# A helical minibinder against a Bacteroidota thioredoxin-domain protein

The target is a thioredoxin domain-containing protein from Bacteroidota, and the sequence may represent just one of its domains.

Target sequence: MIRIVFFQVLCLLTSAAWAQSLPNVSLKDIEGNAIQTADLVHEEGPTVLCFWATWCSPCKRELNNYAELYDDWVDETGVKVVAVSIDDMRSINRVAPYVNSVGWEYDILLDPNRDFARALNVNNVPHTFVVDTEGNVVWSHNNYADGDEYELYEELLKLSE

The starting design is a 63-residue minibinder: DYDEEYEEIYEQYEKIYEAFDKIEREYRENGSFNREQFLELDRQFERLMREIMRENYLERLLQ

Backbone model:
């Protein structure tokens, strides 16, 4: 009887604990602060990761379209959007001026060596992930077309329930 | 093989990056920059990127 109970408890613990997939790497924000990507998960709602670059036209269109909706998304779902730049040494200095010029309120991280992009198998930008409050990547979308923000919003609403 | 179209695109690409670097240095030194000038330069870059993507030059430029 005791051995059967221990086996069931061990199976439940192992199944539940190891399903999470958000990798932890060390990045910097545009102010130079060190950030651990595991700390991007928060209890208030989902985290959206948007991989982009200053040379990426569809990325900028996506994030500028999300910016129009962001206040409502935060109010309704508690979401936090994190824009992760893959700009390398040639373009990384353009990130802060661009963000300031368009007035994004997102958290901005720099991934110039692609450590985070590689850990999430991001080959091309734009690429967007939704991460739940437990750190599981629950949605992934490559590329952007007008109207895709609707599909993202539906995923955020699901996670708010 | 010499590709005159690619070389013209590459020169524009380099000039635009140099112009961005100048604005970025002004920002670092002065705490401000001309937002309208930056966004106009960004629009010029967007037009060049559309041409780069149409001609399949992106991977070549990023190497």

The site on the target has two parts. One is the loop carrying T54 and W55, followed by helical S57 and K60. The other runs from R90, in a loop, along a helix presenting N93, R94, A96, P97, Y98 and N100 through V102. The binder meets this surface with two helices and their connecting loop.

Nothing here was measured: all structures and effects on binding are computed predictions. Each mutant is built on the incumbent, the best design so far, and compared with it.

## The face along the target's R94 helix

F20H+E24K+L39Y is expected to weaken binding. In the starting binder, F20 and E24 of helix 1 lie against the target's R94 and N93, while L39 of helix 2 touches S101. The mutant cannot be placed reliably on the target. A lysine near the target's arginine could be repulsive, but the three substitutions cannot be judged separately.

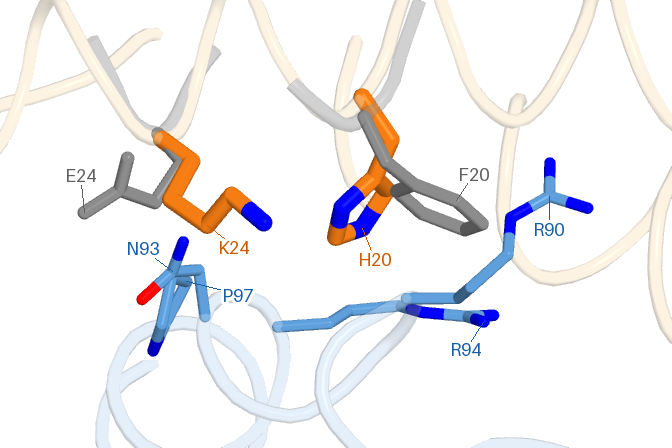
E24K and F20H overlaid on the earlier pose near R90, N93, R94 and P97, with old side chains gray, new ones orange and target residues blue. Throughout, dashed lines are the polar contacts of just the one model drawn; the text follows the consensus of the predictions, so the two can differ.

With F33Y, predicted engagement with the target intensifies. F33, in the binder's connecting loop, simply rests on the target's P97. Tyrosine keeps that contact and adds hydrogen bonds to the backbone of P97 and S101, as well as to N100 and S101 themselves. The added hydroxyl seems well placed to satisfy polar groups that phenylalanine cannot. This mutant becomes the incumbent.

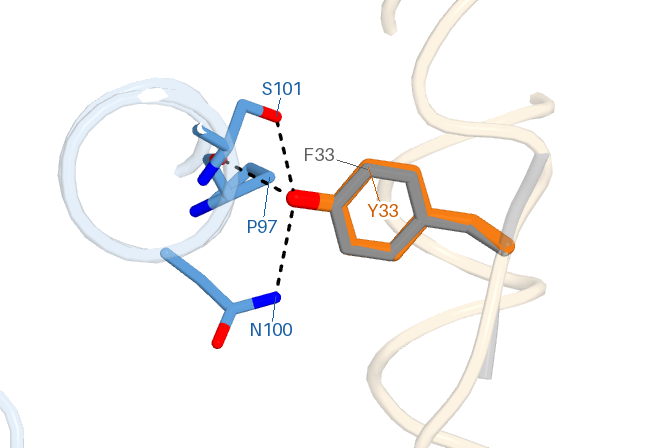
F33Y beside the target's P97, N100 and S101.

F20Q leaves the design a much weaker binder in the model. The helix 1 phenylalanine lies against the target's R94, and with glutamine there is no dependable pose. An aromatic face suits both the aliphatic stem and the flat guanidinium of arginine, and a flexible amide is probably a poor replacement. F20 stays.

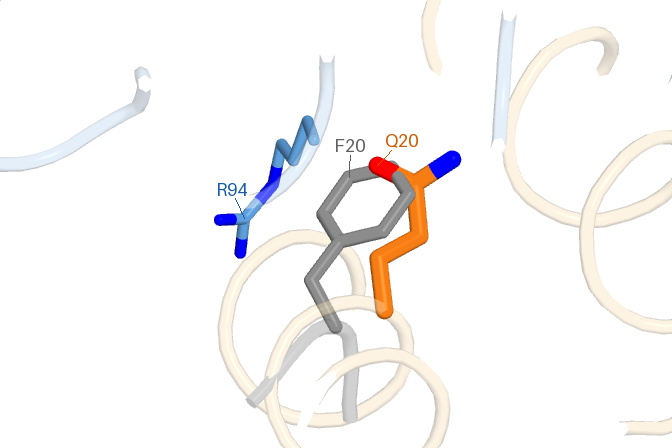
F20Q next to the target's R94.

R35Y is expected to weaken binding sharply. R35, early in binder helix 2, leans on the target's S101 in the incumbent, whereas the mutant has no convincing docked position. That modest contact hardly explains so large a loss, though a rigid ring may fit badly where arginine can bend. The arginine is retained.

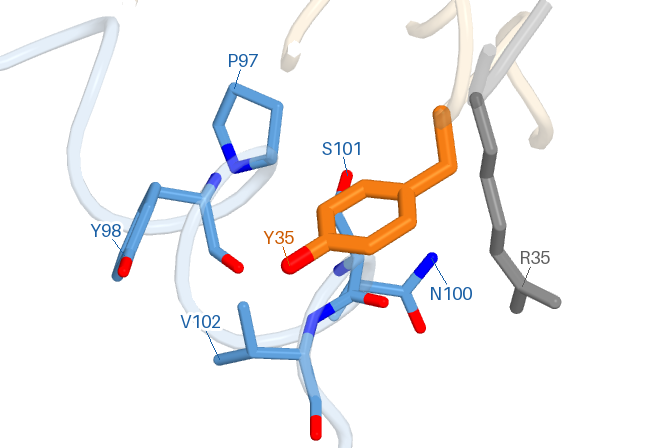
R35Y overlaid on the earlier pose, among the target's P97, Y98, N100, S101 and V102.

The modelled engagement of E24L+Y33F+L39K fades severely, and no reliable complex emerges. In the incumbent, binder E24 touches the target's N93 and R94 and forms a salt bridge with the latter, which leucine cannot do. Y33F removes the loop's hydrogen-bonding hydroxyl, and L39K puts a charge beside the target's S101. Any of these could contribute, and none is kept.

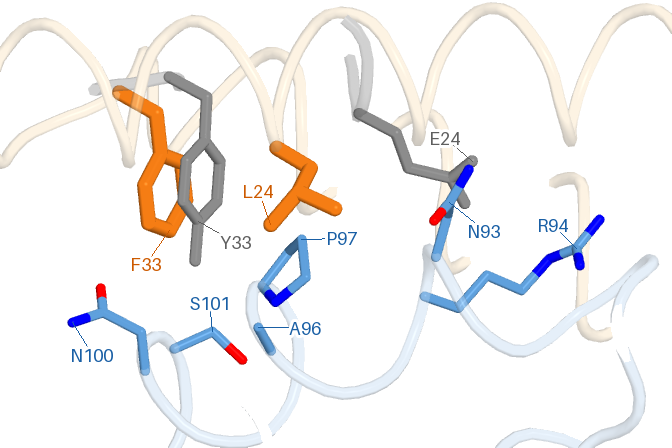
Y33F and E24L with the target's N93, R94, A96, P97, N100 and S101.

## The W55–K60 patch and its surroundings

E46D makes the design a stronger binder, by prediction. On binder helix 2, E46 hydrogen-bonds to the target's S57, forms a salt bridge with K60 and packs against both. Aspartate keeps the polar interactions without the packing, and elsewhere binder Y17 gains contact with the target's R94. The shorter acid may hold its partners with less flexibility or let the binder settle differently. D46 is carried forward.

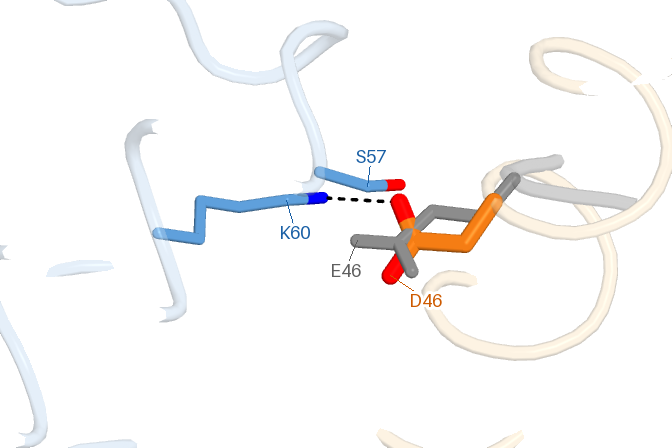
E46D facing the target's S57 and K60.

E4P+Y17Q+M49R is expected to improve binding. Position 4, near the start of binder helix 1, makes no lasting contact as either residue. Further along, Y17 lies against the target's R90 and R94, and glutamine trades that packing for a hydrogen bond to R94. On helix 2, M49 only grazes the target's W55, whereas arginine packs against it and hydrogen-bonds to its backbone.

Binder D46 loses its hydrogen bond to S57 in this model. The new polar contacts plausibly outweigh that, although this mutant alone cannot apportion the credit. All three substitutions enter the incumbent.

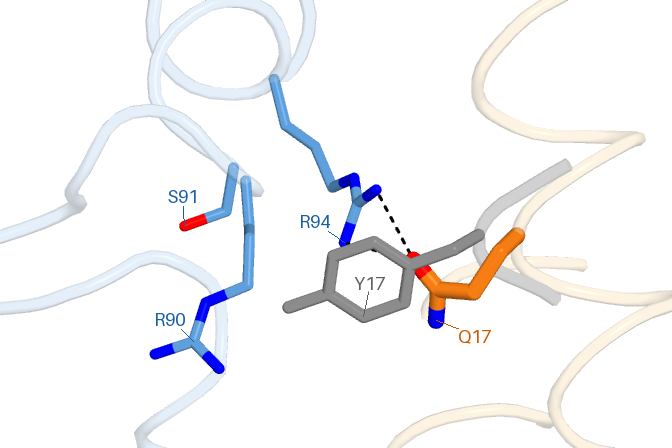
Y17Q near the target's R90, S91 and R94.

For Y27L+D42T+R50A, predicted engagement falls steeply, leaving no trustworthy pose. Y27 on binder helix 1 covers the target's A96 and P97. D42 on helix 2 pairs with the target's K60 and touches Y98, while R50 has no persistent partner. Losing a ring and a salt bridge together could well be costly, but their shares are unresolved here. The incumbent stands.

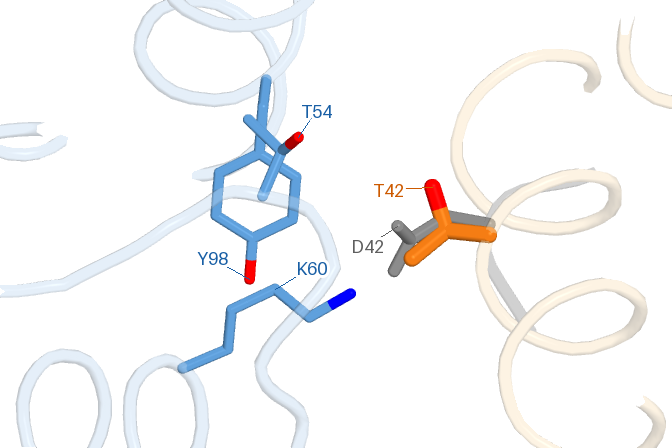
D42T overlaid on the earlier pose, with the target's T54, K60 and Y98.

## Outward-facing positions on the binder helices

R47A leaves the design about as good a binder in the model. Neither arginine nor alanine at this helix 2 position keeps up contact with the target, and both sit comfortably in helices, so little seems to be at stake. The incumbent keeps R47.

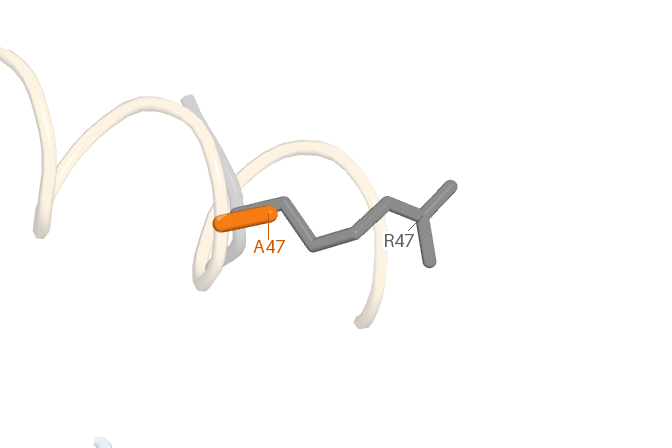
R47A, with no target residue close enough to draw.

E26D is expected to leave binding essentially as is. This helix 1 position has no steady partner on the target before or after, and the charge is conserved. Side-chain length appears to matter little here, and the substitution is not adopted.

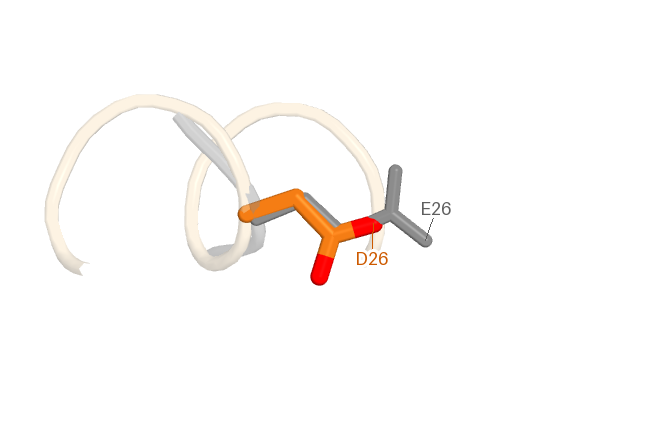
E26D, with no target residue near enough to show.

## Across the interface, from P97 to W55

The E24D mutant's computed engagement drops markedly. Glutamate on binder helix 1 reaches the target's N93 and R94, but aspartate touches only N93, and the salt bridge is gone. Binder F38, on helix 2, also loses contact with R94. The same shortening that helps at position 46 apparently leaves this carboxylate out of reach of its partner. E24 stays.

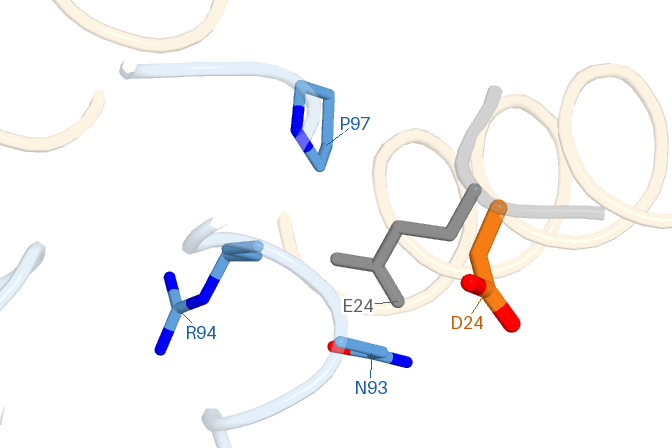
E24D beside the target's N93, R94 and P97.

R49T leaves the design a weaker binder, as modelled. Threonine on helix 2 scarcely reaches the target's W55, giving up the arginine's packing and backbone hydrogen bond. This isolates a contribution from R49, which is retained. Since methionine also only brushes W55, the position seems to need a hydrogen-bond donor as well as length.

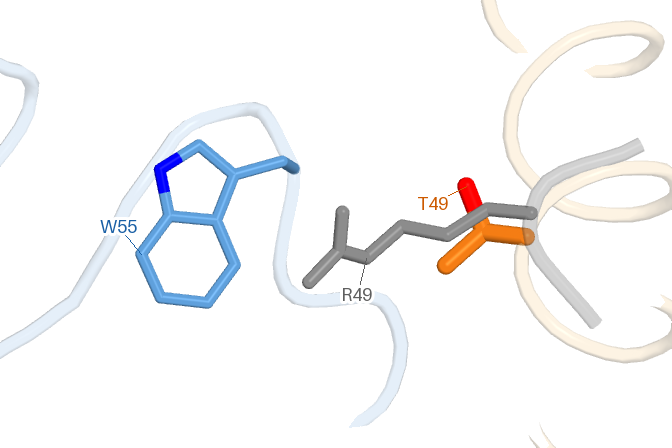
R49T next to the target's W55.

Y27L on its own is expected to weaken binding greatly. Leucine still meets the target's P97 but no longer covers A96. The effect spreads, as binder E24 stops packing against R94 and binder Y33 loses its hydrogen bond to N100. I infer that the tyrosine helps seat this end of helix 1 and the adjoining loop. It stays in the incumbent.

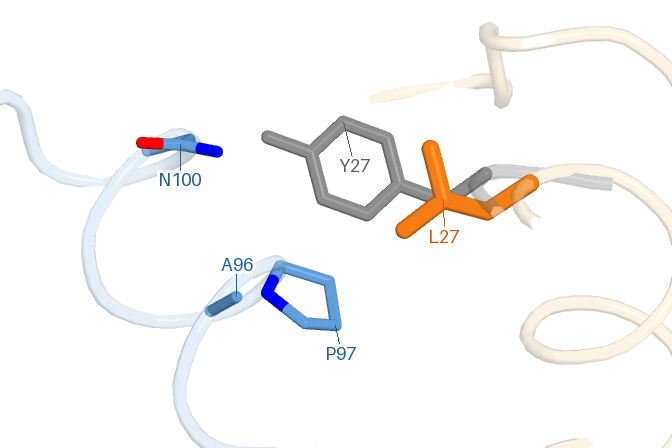
Y27L against the target's A96, P97 and N100.

With Y27L+R35K+R47A, predicted engagement fades, though less drastically than with Y27L alone. Binder L27 again touches only P97, and the same neighbouring contacts disappear. K35 lies on the target's S101 but lacks the backbone hydrogen bond that R35 makes in the current incumbent, and A47 remains unengaged. Binder L39 gains contact with the target's Y98, yet the contacts do not clearly explain the milder loss. The mutant is set aside.

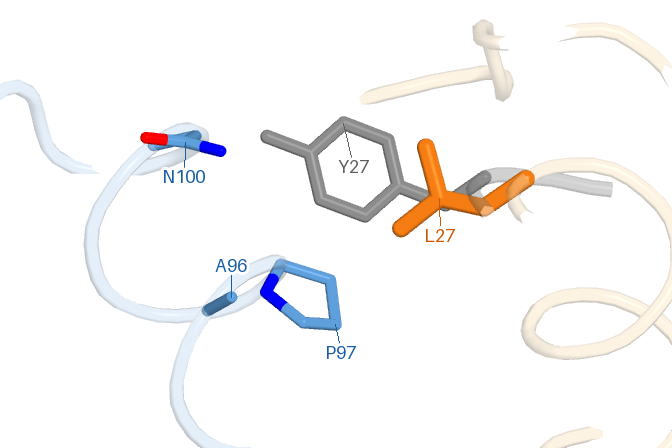
Y27L in the triple mutant, with the target's A96, P97 and N100.

Q17W+R35H+F45D leaves a far weaker binder in the prediction. Binder W17 packs against the target's R90 and R94 in place of glutamine's hydrogen bond. H35 touches S101 without bonding to its backbone. On helix 2, F45 rests on the target's W55, and aspartate abandons that contact.

Binder Y33 also loses its bond to N100, while L39 picks up Y98. Replacing an aromatic partner of tryptophan with a small acid looks costly, but it is not tested alone. The incumbent is unchanged.

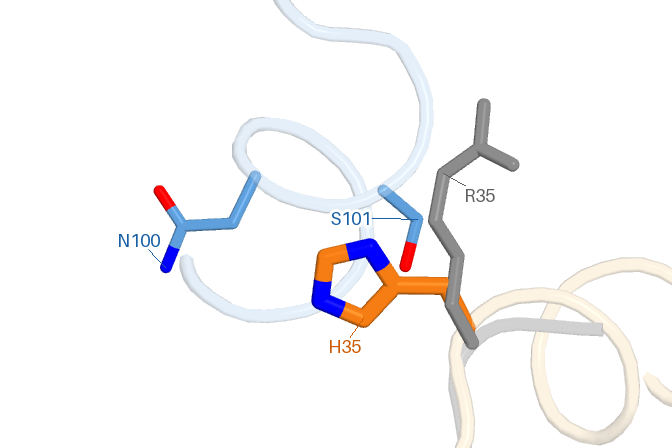
R35H near the target's N100 and S101.

E24N+Y33F+L39Y is expected to weaken binding substantially, and the model finds no secure placement. Asparagine lacks the charge that binder E24 offers the target's R94. Phenylalanine cannot make Y33's hydrogen bonds, and tyrosine adds bulk where L39 meets the target's S101. The first two agree with the single substitutions at those positions, but L39 is never changed alone, so its role remains uncertain. None is carried forward.

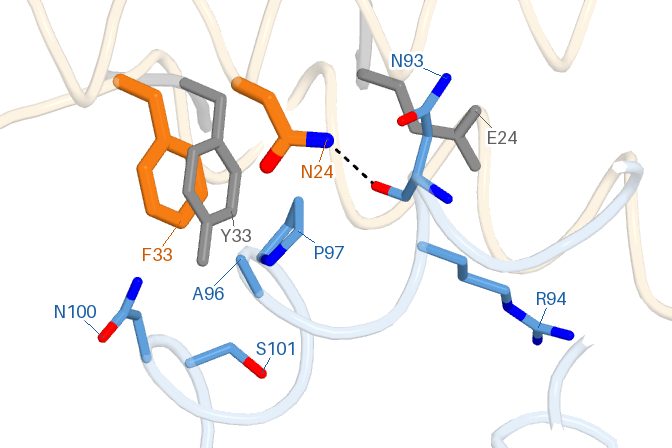
Y33F and E24N with the target's N93, R94, A96, P97, N100 and S101.

The D46K mutant's predicted engagement collapses. Binder D46 forms a salt bridge with the target's K60, and with lysine in its place no credible pose is found. Glutamate and aspartate both pair with K60, so the likely cause is the exchange of attraction for repulsion. D46 stays.

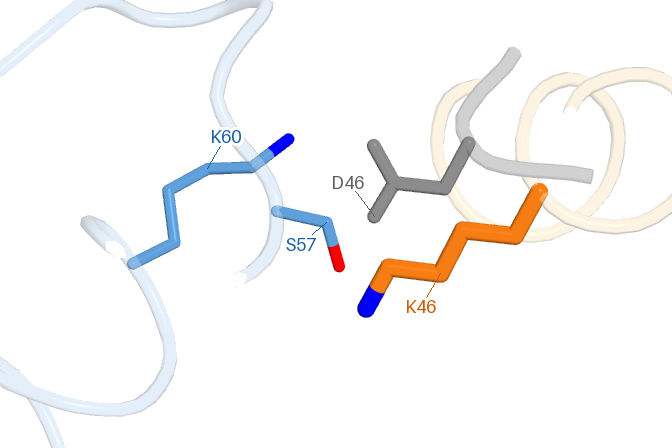
D46K overlaid on the earlier pose, near the target's S57 and K60.

## What the target asks of a binder

The best design is E4P+Y17Q+F33Y+E46D+M49R. It is predicted to bind far better than the starting design, and its interface is modelled with confidence.

Final sequence: DYDPEYEEIYEQYEKIQEAFDKIEREYRENGSYNREQFLELDRQFDRLRREIMRENYLERLLQ

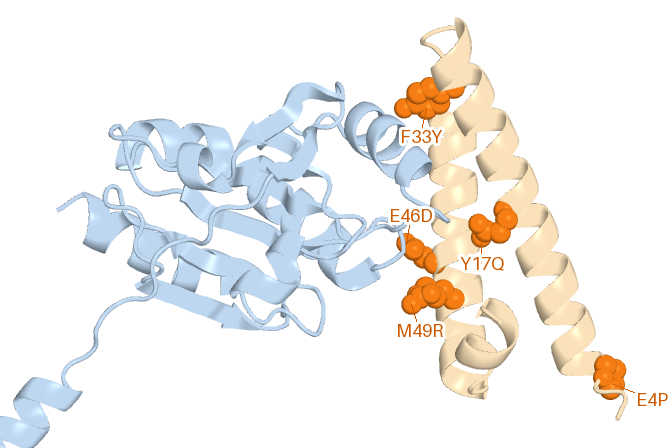
The final complex, with the target pale blue, the binder pale orange and side chains that differ from the start as orange spheres.

Along the target's R94 helix, the predictions favor aromatic packing supported by well-placed polar groups. Binder F20 lies on R94, and E24 has the length to reach its charge. Y27 covers A96 and P97, while Y33 adds a hydroxyl for the region around N100 and S101. Arginine is the preferred residue tried at binder position 35, beside S101. F38 contacts R94, P97 and Y98 but is untested, and Q17's hydrogen bond to R94 arrives only alongside other substitutions.

At the other patch, the predictions favor acids facing the target's K60, with aspartate ahead of glutamate at binder position 46. The target's W55 is best served by a long hydrogen-bond donor, R49, next to the ring of F45. The case for keeping F45 and D42 rests on their contacts and on combined mutants.

The models argue against a positive charge opposite K60, shorter side chains at binder positions 24 and 49, a tyrosine at 35, and loss of the rings at 20 and 27 or the hydroxyl at 33. Positions 26 and 47 tolerate the substitutions tried but offer no predicted gain.